A lysine on an exposed loop marks this site on the bacterial glycine cleavage system H protein, next to strands bearing acidic and hydrophobic side chains.

Target sequence: MMIDPDARYLKTHEWAKKDGNLIAVGLTAYAIEQLGDIVYLELPEVGRTLKQGDMFGVVESVKSASDMYAPVSGTVVQANAAACDNPDSLKQDPYGAGWLIKIDPSDIAELDGLMDAEAYRKFLETEA

The binder is an antibody Fv with this starting sequence: VH: EVTLKESGPALVKPTQTLTLTCTFSGFSRHFDFLRAGWIRQPPGKALEWLANIHSMDRKDYNPSLKNRLTISKDTSKNQVVLTMTNMDPVDTATYYCARTKKTRIDVWGQGTMVTVSS VL: DIQMTQSPSSLSASVGDRVTITCLASEDISDFLAWYQQKPGKAPKLLIYAAKNLESGVPSRFSGSGSGTDYTLTISSLQPEDFATYYCQQLYSFPLTFGGGTKVEIK

In silico complex, binder last:
Amino acid sequence: MMIDPDARYLKTHEWAKKDGNLIAVGLTAYAIEQLGDIVYLELPEVGRTLKQGDMFGVVESVKSASDMYAPVSGTVVQANAAACDNPDSLKQDPYGAGWLIKIDPSDIAELDGLMDAEAYRKFLETEA
Amino acid sequence: EVTLKESGPALVKPTQTLTLTCTFSGFSRHFDFLRAGWIRQPPGKALEWLANIHSMDRKDYNPSLKNRLTISKDTSKNQVVLTMTNMDPVDTATYYCARTKKTRIDVWGQGTMVTVSS
Amino acid sequence: DIQMTQSPSSLSASVGDRVTITCLASEDISDFLAWYQQKPGKAPKLLIYAAKNLESGVPSRFSGSGSGTDYTLTISSLQPEDFATYYCQQLYSFPLTFGGGTKVEIK
């Protein structure tokens, strides 16, 4: 299973990764695999303020839908319009081009409380 | 199980504004994440989609209704509200609220009949 | 706007008959098509979503098929409770649009 060693993870299968002064956020390769064919993606408007754990968007496959949760607090400064236009493209590069939002963090220390790649790998083994 | 109930006036005069409310029951997660829509059906006629409201308050409207429609959520009351301005007798129909997904409308309200007559 | 042409507009059939209803989209809708059943005075009920997926609780005599622009609802052995009007809906793009309906009547 592809897991980015530079990312931090939620139990709900979002990743967070530093991108300069911003935090990029997306869905893990595992989450994308479990969803199957993704047909709908809804992301927040730029300028939206989030608290850690807030719902920021929705992803839907043919049969199921899931809420997506903010890994860190901050203000949304970018949302990936290309992903909304072609949501199935997330499968190709989950941790790179498959980013969903970029957050200007209000509390960068929140990243340190998230699972690192090794903890997430172990978490997936217990979720199997 | 999620259930939906429409409420609003049964009779509206031409040019008046119609306000319909859809109350959701049995919705177990955050109401802000609800995706909903409105559909109407004139007597003996086909279904016509009116509007959707999405989990992040993004809205889509039937363009044939020329900006007559407004859809909104009231999360404190678990309600979705449709407003339709400048009513005309051709707008006489049963109005349905619905829970929506990308691939389907999976829950429908019972519908409320609205008659537009002078 | 994507137009949905549903045919026939009505049909008469007997209990046990195989019934097919077609829905033609004016452009490719990539299987974003749902089928609904509506009885007089009642709200529509979802039968099929994404062209071929049976909604939970819907009898297996209902099936959906097709792709691209051409879609079909089949009732393999018509039952008394199946006399109703059937609608297709495309959910590929806004505005969302319905077919004109097919009324299935007892012969």

Numbering is sequential along each chain. Binder residues are marked VH or VL, and unmarked residues belong to the target. All structures and binding effects here are computed estimates, untested by experiment.

Q: VH Arg29 has no steady contact, VH His54 touches Tyr40 and Glu42, and VH Lys102 touches Val39, Tyr40 and Glu60. What does changing VH Arg29 to Glu, VH His54 to Thr and VH Lys102 to His do?

A: It greatly impairs predicted binding relative to the start. No reliable complex emerges to show which change is responsible.

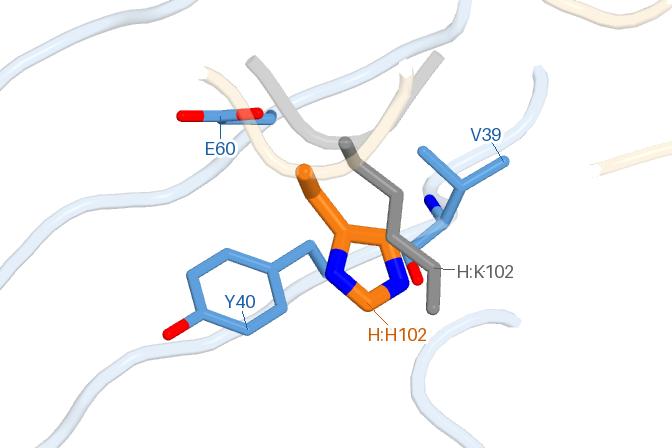
VH Lys102 to His near Val39, Tyr40 and Glu60, with the old side chain gray, the new orange and the target's residues blue. Dashes in these pictures mark polar contacts in a single prediction; some don't hold up in repeat predictions, and the text doesn't count them.

Q: VH Lys102 lies against Val39 and Tyr40, VH Arg104 hydrogen-bonds to the backbone of Val62 and Lys63, and VL Asn53 grazes that loop. Does changing VH Lys102 to Tyr, VH Arg104 to Asn and VL Asn53 to Ser improve binding?

A: No, predicted binding is far worse, and the pose is uncertain. Asparagine may be too short to reach the loop backbone.

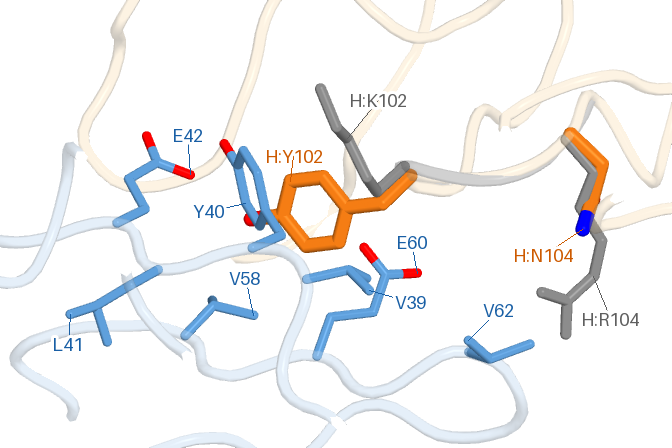
VH Lys102 to Tyr and VH Arg104 to Asn, overlaid on the earlier pose near Val39, Tyr40, Glu60 and Val62.

Q: VH Phe33 rests on Met55 and VL Tyr49 on Val62 and Lys63, while VH Arg29 lacks a partner. How does a candidate changing VH Arg29 to Gly, VH Phe33 to Leu and VL Tyr49 to Arg compare?

A: Its predicted binding falls far behind. Without a trustworthy structure, the cause stays open.

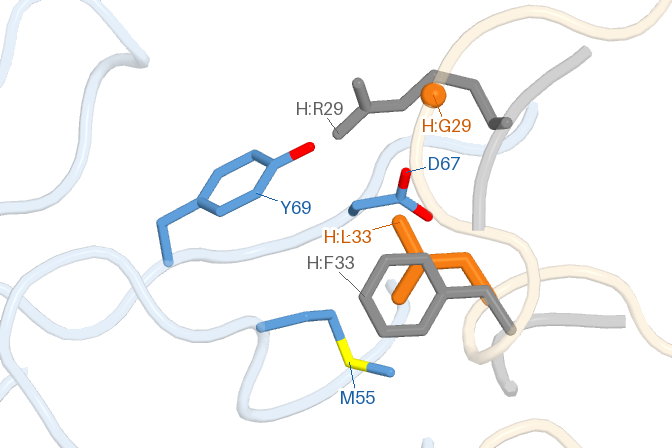
VH Phe33 to Leu and VH Arg29 to Gly near Met55, Asp67 and Tyr69.

Q: VH His54 hydrogen-bonds to Tyr40, while VH Arg104 holds the lysine loop and VL Asn53 brushes it. What follows from changing VH His54 to Tyr, VH Arg104 to Asn and VL Asn53 to Gln?

A: Predicted binding drops sharply, with no dependable pose. Lost hydrogen bonds are one possible cause.

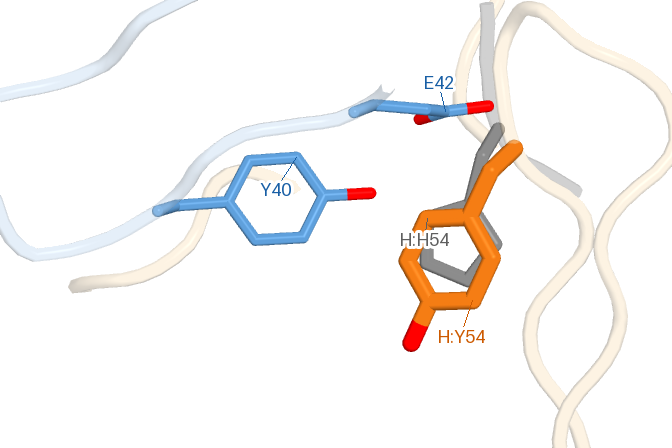
VH His54 to Tyr near Tyr40 and Glu42.

Q: VH Arg58, in CDR-H2, only grazes Glu42. Does VH Arg58 to Glu help?

A: No, modelled binding is far worse, and the binder cannot be placed reliably. A positive charge probably suits the neighborhood of Glu42, where another acid would be repelled.

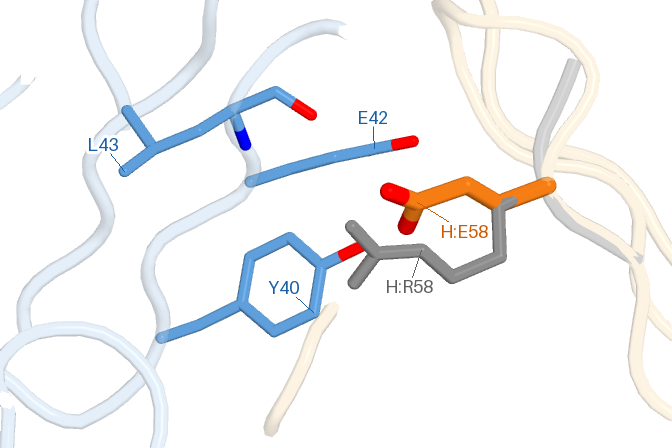
VH Arg58 to Glu, overlaid on the earlier pose near Tyr40, Glu42 and Leu43.

Q: VH Asp32, in CDR-H1, makes no steady contact. How does VH Asp32 to Glu stack up against the start?

A: It moves ahead in predicted binding and becomes the best design so far. The longer acid also lacks a steady partner, so its contacts do not explain the gain.

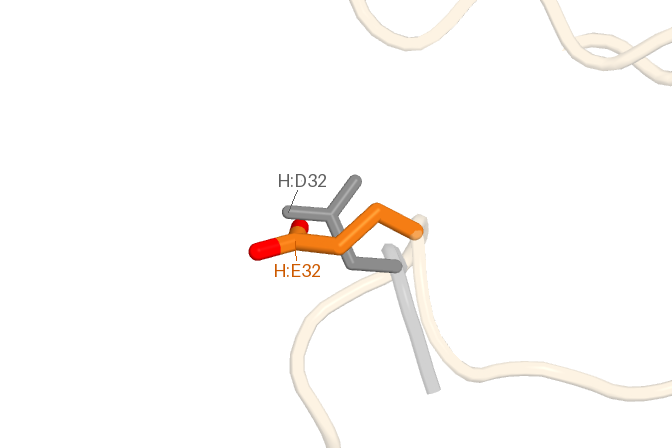
VH Asp32 to Glu, with no target residue close enough to draw.

Q: VH Arg35 lies on Tyr40 and forms a salt bridge with Glu60, while VH Arg104 and VL Tyr49 hold the lysine loop. What does changing VH Arg35 to Leu, VH Arg104 to Met and VL Tyr49 to Leu do?

A: It severely weakens predicted binding and leaves the pose unresolved. Nonpolar side chains cannot supply the arginines' charge or hydrogen bonds, which likely contributes.

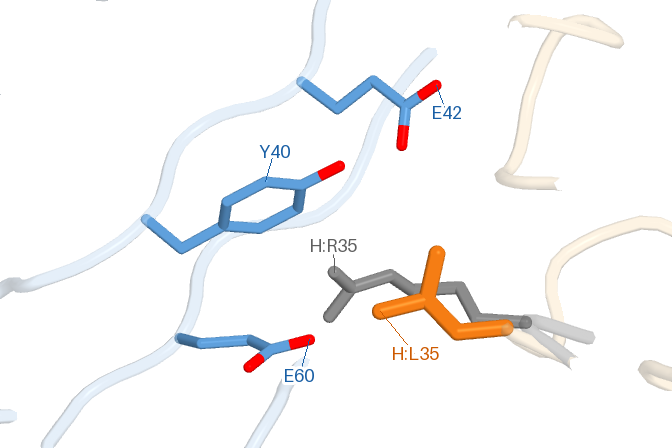
VH Arg35 to Leu, overlaid on the earlier pose near Tyr40, Glu42 and Glu60.

Q: VH Arg29 now forms a salt bridge with Asp67, while VH Arg58 skims Glu42 and VH Lys101 skims Glu60. Does changing VH Arg29 to Gln, VH Arg58 to Val and VH Lys101 to Arg improve binding?

A: No, the prediction is far worse, with no credible complex. Removing two positive charges facing target acids may be the cost.

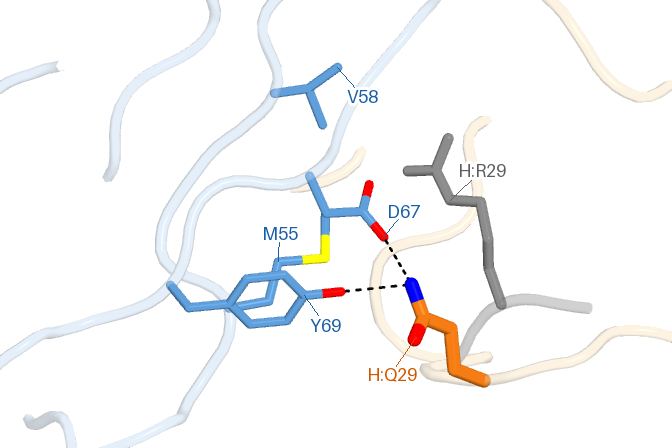
VH Arg29 to Gln near Met55, Val58, Asp67 and Tyr69.

Q: VH Arg29 pairs with Asp67, and VH His54 now just brushes Tyr40 and Glu42. VH Met56 makes a backbone hydrogen bond to Glu42 and nestles against Leu43, Pro44 and Phe56. Where does changing VH Arg29 to His, VH His54 to Arg and VH Met56 to Leu leave the candidate?

A: Behind, in predicted binding. VH Arg54 leans on Tyr40, but VH His29 loses Asp67 and VH Leu56 keeps only Leu43. Those losses probably outweigh the gain.

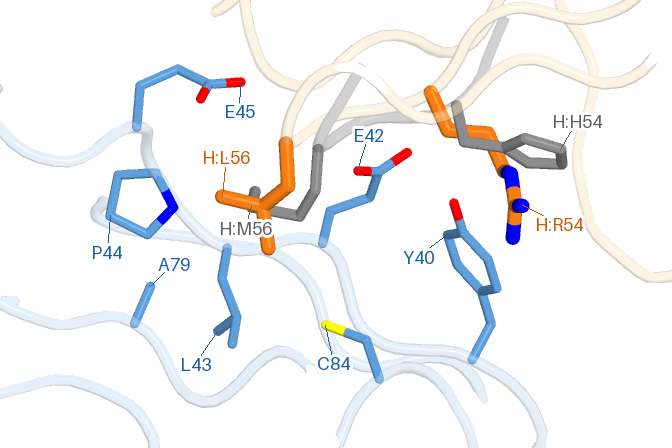
VH Met56 to Leu and VH His54 to Arg near Tyr40, Glu42, Leu43 and Pro44, with the old binder overlaid on the new pose.

Q: VL Phe32, in CDR-L1, sits against Val39. What does VL Phe32 to Trp do?

A: It greatly impairs computed binding, and no clear pose remains. The larger ring may not fit beside Val39.

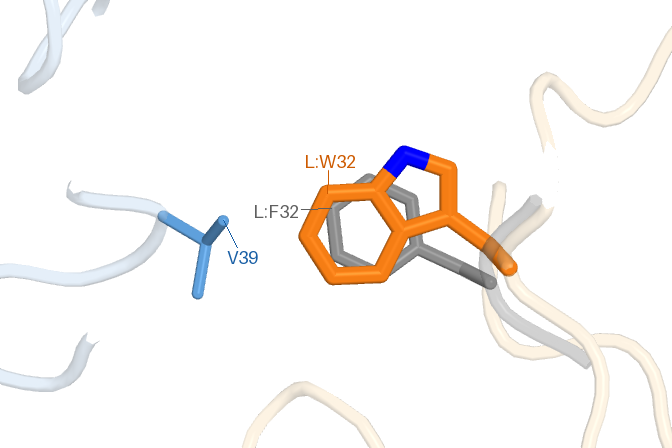
VL Phe32 to Trp beside Val39.

Q: VH Asp57 grazes Glu42, VH Thr103 hydrogen-bonds to the Val62 backbone, and VL Asn53 skims Val62 and Lys63. Does changing VH Asp57 to Asn, VH Thr103 to Val and VL Asn53 to Asp help?

A: Yes, predicted binding improves, and all three carry forward. VH Asn57 still grazes Glu42, VH Val103 rests on Val62, and VL Asp53 forms a salt bridge with Lys63. VL Tyr49 trades packing against Lys63 for a hydrogen bond, and VH Arg104 loses its bond to Val62. Better charge matching may help, but no change is isolated.

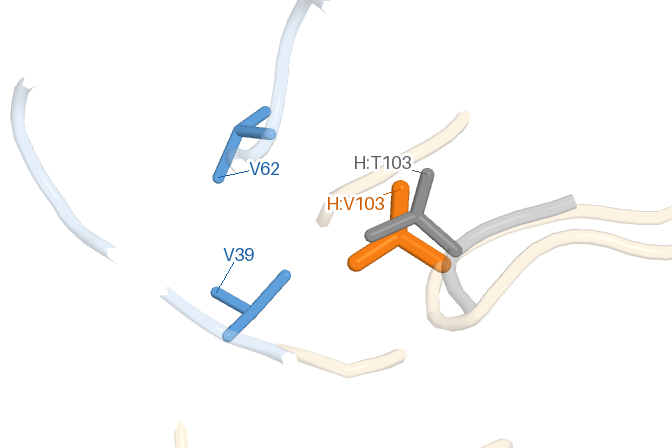
VH Thr103 to Val near Val39 and Val62.

Q: VH Phe33, in CDR-H1, lies against Met55. How does VH Phe33 to Gly compare with the best design so far?

A: It comes out ahead in predicted binding and is kept. Glycine scarcely touches Met55, Val58 and Asp67, but VH Glu32 gains a salt bridge with Arg48 and contact with Met55, while VH Arg29 reaches Ala65. Removing the ring apparently lets its neighbors settle onto the target.

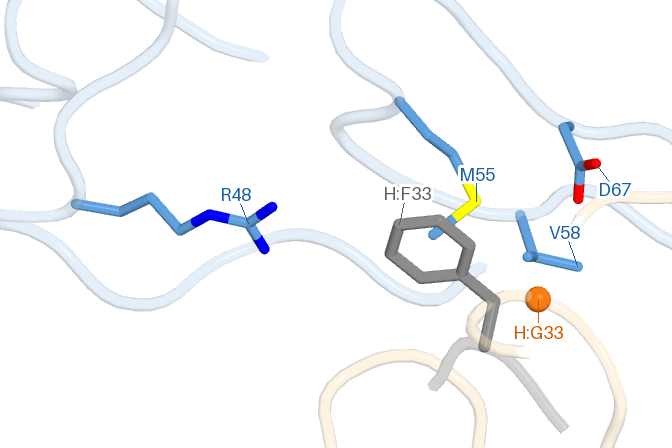
VH Phe33 to Gly near Arg48, Met55, Val58 and Asp67.

Q: VH Arg29 engages Ala65 and Asp67, VH His30 meets Asp67 and Tyr69, and VH Val103 touches Val62. What does changing VH Arg29 to Ile, VH His30 to Val and VH Val103 to Leu do?

A: Predicted binding suffers badly, with no reliable pose. Losing the Asp67 salt bridge is a plausible contributor.

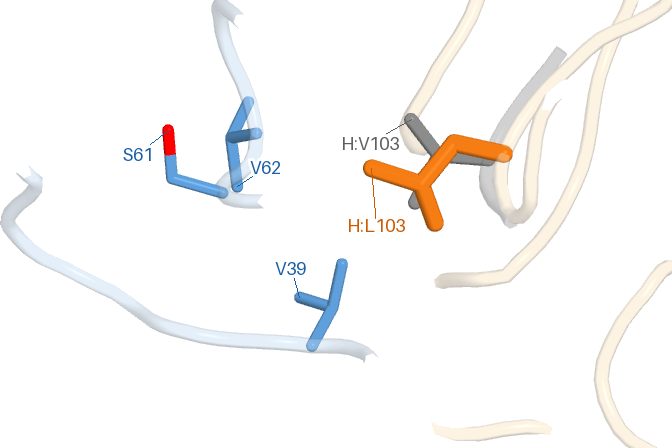
VH Val103 to Leu near Val39, Ser61 and Val62.

Q: VH Ser55, in CDR-H2, makes a backbone hydrogen bond to Glu42 and touches Val58. Does VH Ser55 to Val improve binding?

A: No, it is predicted to be far worse. Valine keeps both contacts and adds Met55, but VH Glu32 loses Arg48 and Met55, and VH Arg35 stops packing against Glu60. Extra bulk here seems to displace other contacts.

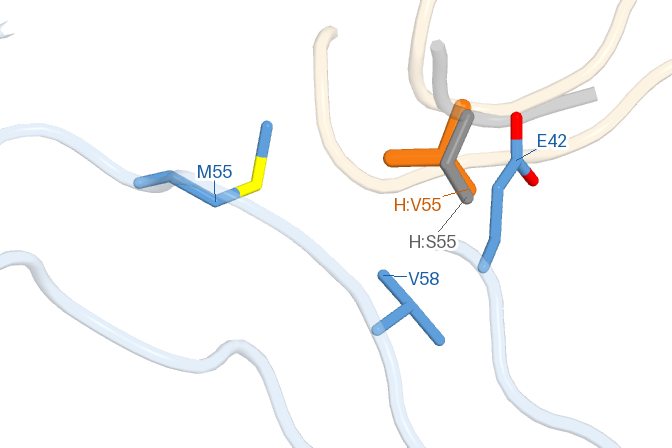
VH Ser55 to Val near Glu42, Met55 and Val58.

Q: VL Asp53, in CDR-L2, now only brushes Val62. How does VL Asp53 to Asn stack up?

A: Roughly level in predicted binding, so aspartate stays. Asparagine hydrogen-bonds to Lys63, suggesting that a negative charge is optional here.

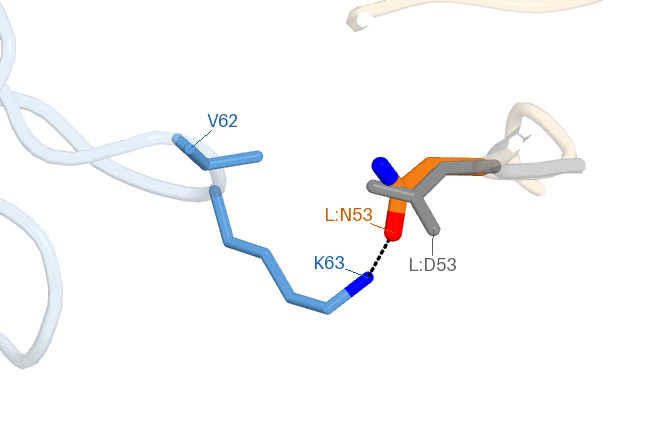
VL Asp53 to Asn near Val62 and Lys63.

Q: VH Ser55 meets Glu42 and Val58, VH Lys101 lies against Glu60, and VL Ala50 grazes Val62. What does changing VH Ser55 to Asn, VH Lys101 to Ser and VL Ala50 to Tyr do?

A: It strongly impairs modelled binding. VL Tyr50 reaches Val39 and Val62, but VH Asn55 loses the backbone bond and VH Ser101 hardly meets Glu60. VH Glu32 loses Arg48, VH Met56 loses Pro44, and VH Arg35 no longer packs against Glu60. Crowding at VH position 55 may again contribute.

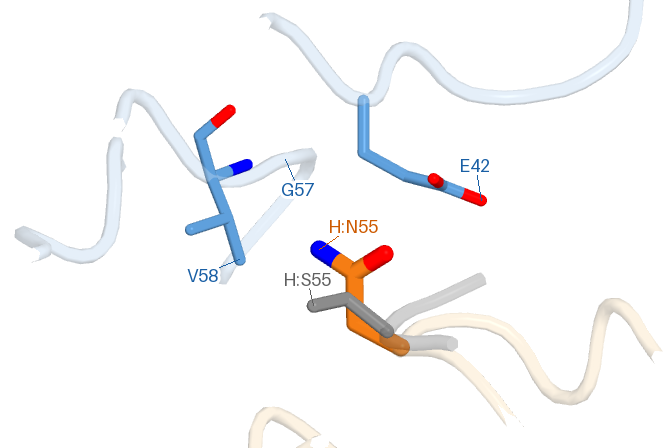
VH Ser55 to Asn near Glu42, Gly57 and Val58.

Q: VH Met56 sits among Glu42, Leu43, Pro44, Phe56 and Gly57, VH Val103 touches Val62, and VL Lys52 has no steady contact. Does changing VH Met56 to Gln, VH Val103 to Thr and VL Lys52 to Asp help?

A: Yes, predicted binding improves, and all three are kept. VH Gln56 retains most of the packing and adds hydrogen bonds to Arg48 and the Phe56 backbone. VH Thr103 and VH Arg104 both bond to the Val62 backbone, VL Tyr49 rests against Lys63 again, and VL Asp52 has no partner. The added hydrogen bonds may explain the gain, though no single change can be credited.

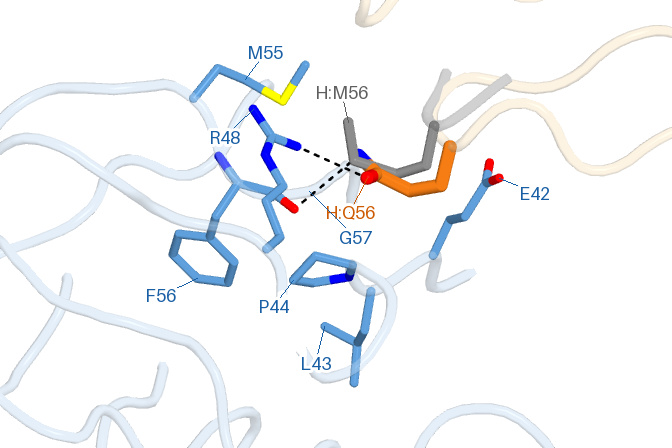
VH Met56 to Gln near Glu42, Leu43, Pro44, Arg48 and Phe56.

This candidate is the best overall, with predicted binding far better than the start. It carries VH Asp32 to Glu, VH Phe33 to Gly, VH Met56 to Gln, VH Asp57 to Asn, VL Lys52 to Asp and VL Asn53 to Asp.

Final sequence: VH: EVTLKESGPALVKPTQTLTLTCTFSGFSRHFEGLRAGWIRQPPGKALEWLANIHSQNRKDYNPSLKNRLTISKDTSKNQVVLTMTNMDPVDTATYYCARTKKTRIDVWGQGTMVTVSS VL: DIQMTQSPSSLSASVGDRVTITCLASEDISDFLAWYQQKPGKAPKLLIYAADDLESGVPSRFSGSGSGTDYTLTISSLQPEDFATYYCQQLYSFPLTFGGGTKVEIK

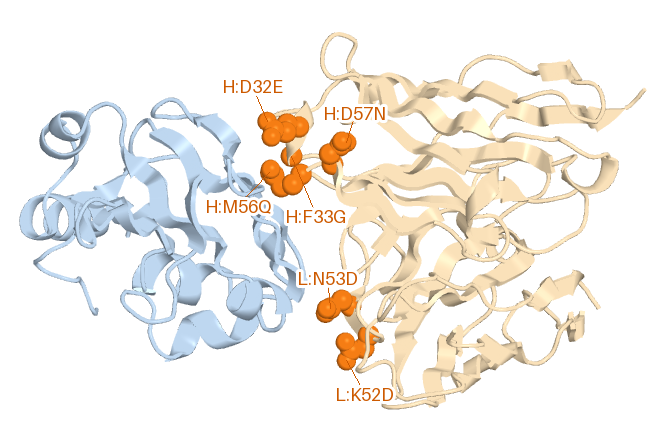
The final complex, with the target pale blue, the binder pale orange and side chains that differ from the start as orange spheres.

The predictions favor positive side chains along this target's acidic strands: VH Arg29 at Asp67, VH Arg35 and VH Lys102 at Tyr40 and Glu60, and VH Arg58 near Tyr40 and Glu42. Around Arg48, they favor acidic VH Glu32 and polar VH Gln56, with small residues at VH positions 33 and 55. The lysine loop takes backbone hydrogen bonds from VH Thr103 and VH Arg104 and an aromatic ring from VL Tyr49, while VL Phe32 covers Val39.

They disfavor an acid at VH position 58, extra bulk at VH position 55 and tryptophan at VL position 32. Less certainly, since those changes come in groups, they also disfavor replacing the interface arginines with uncharged side chains.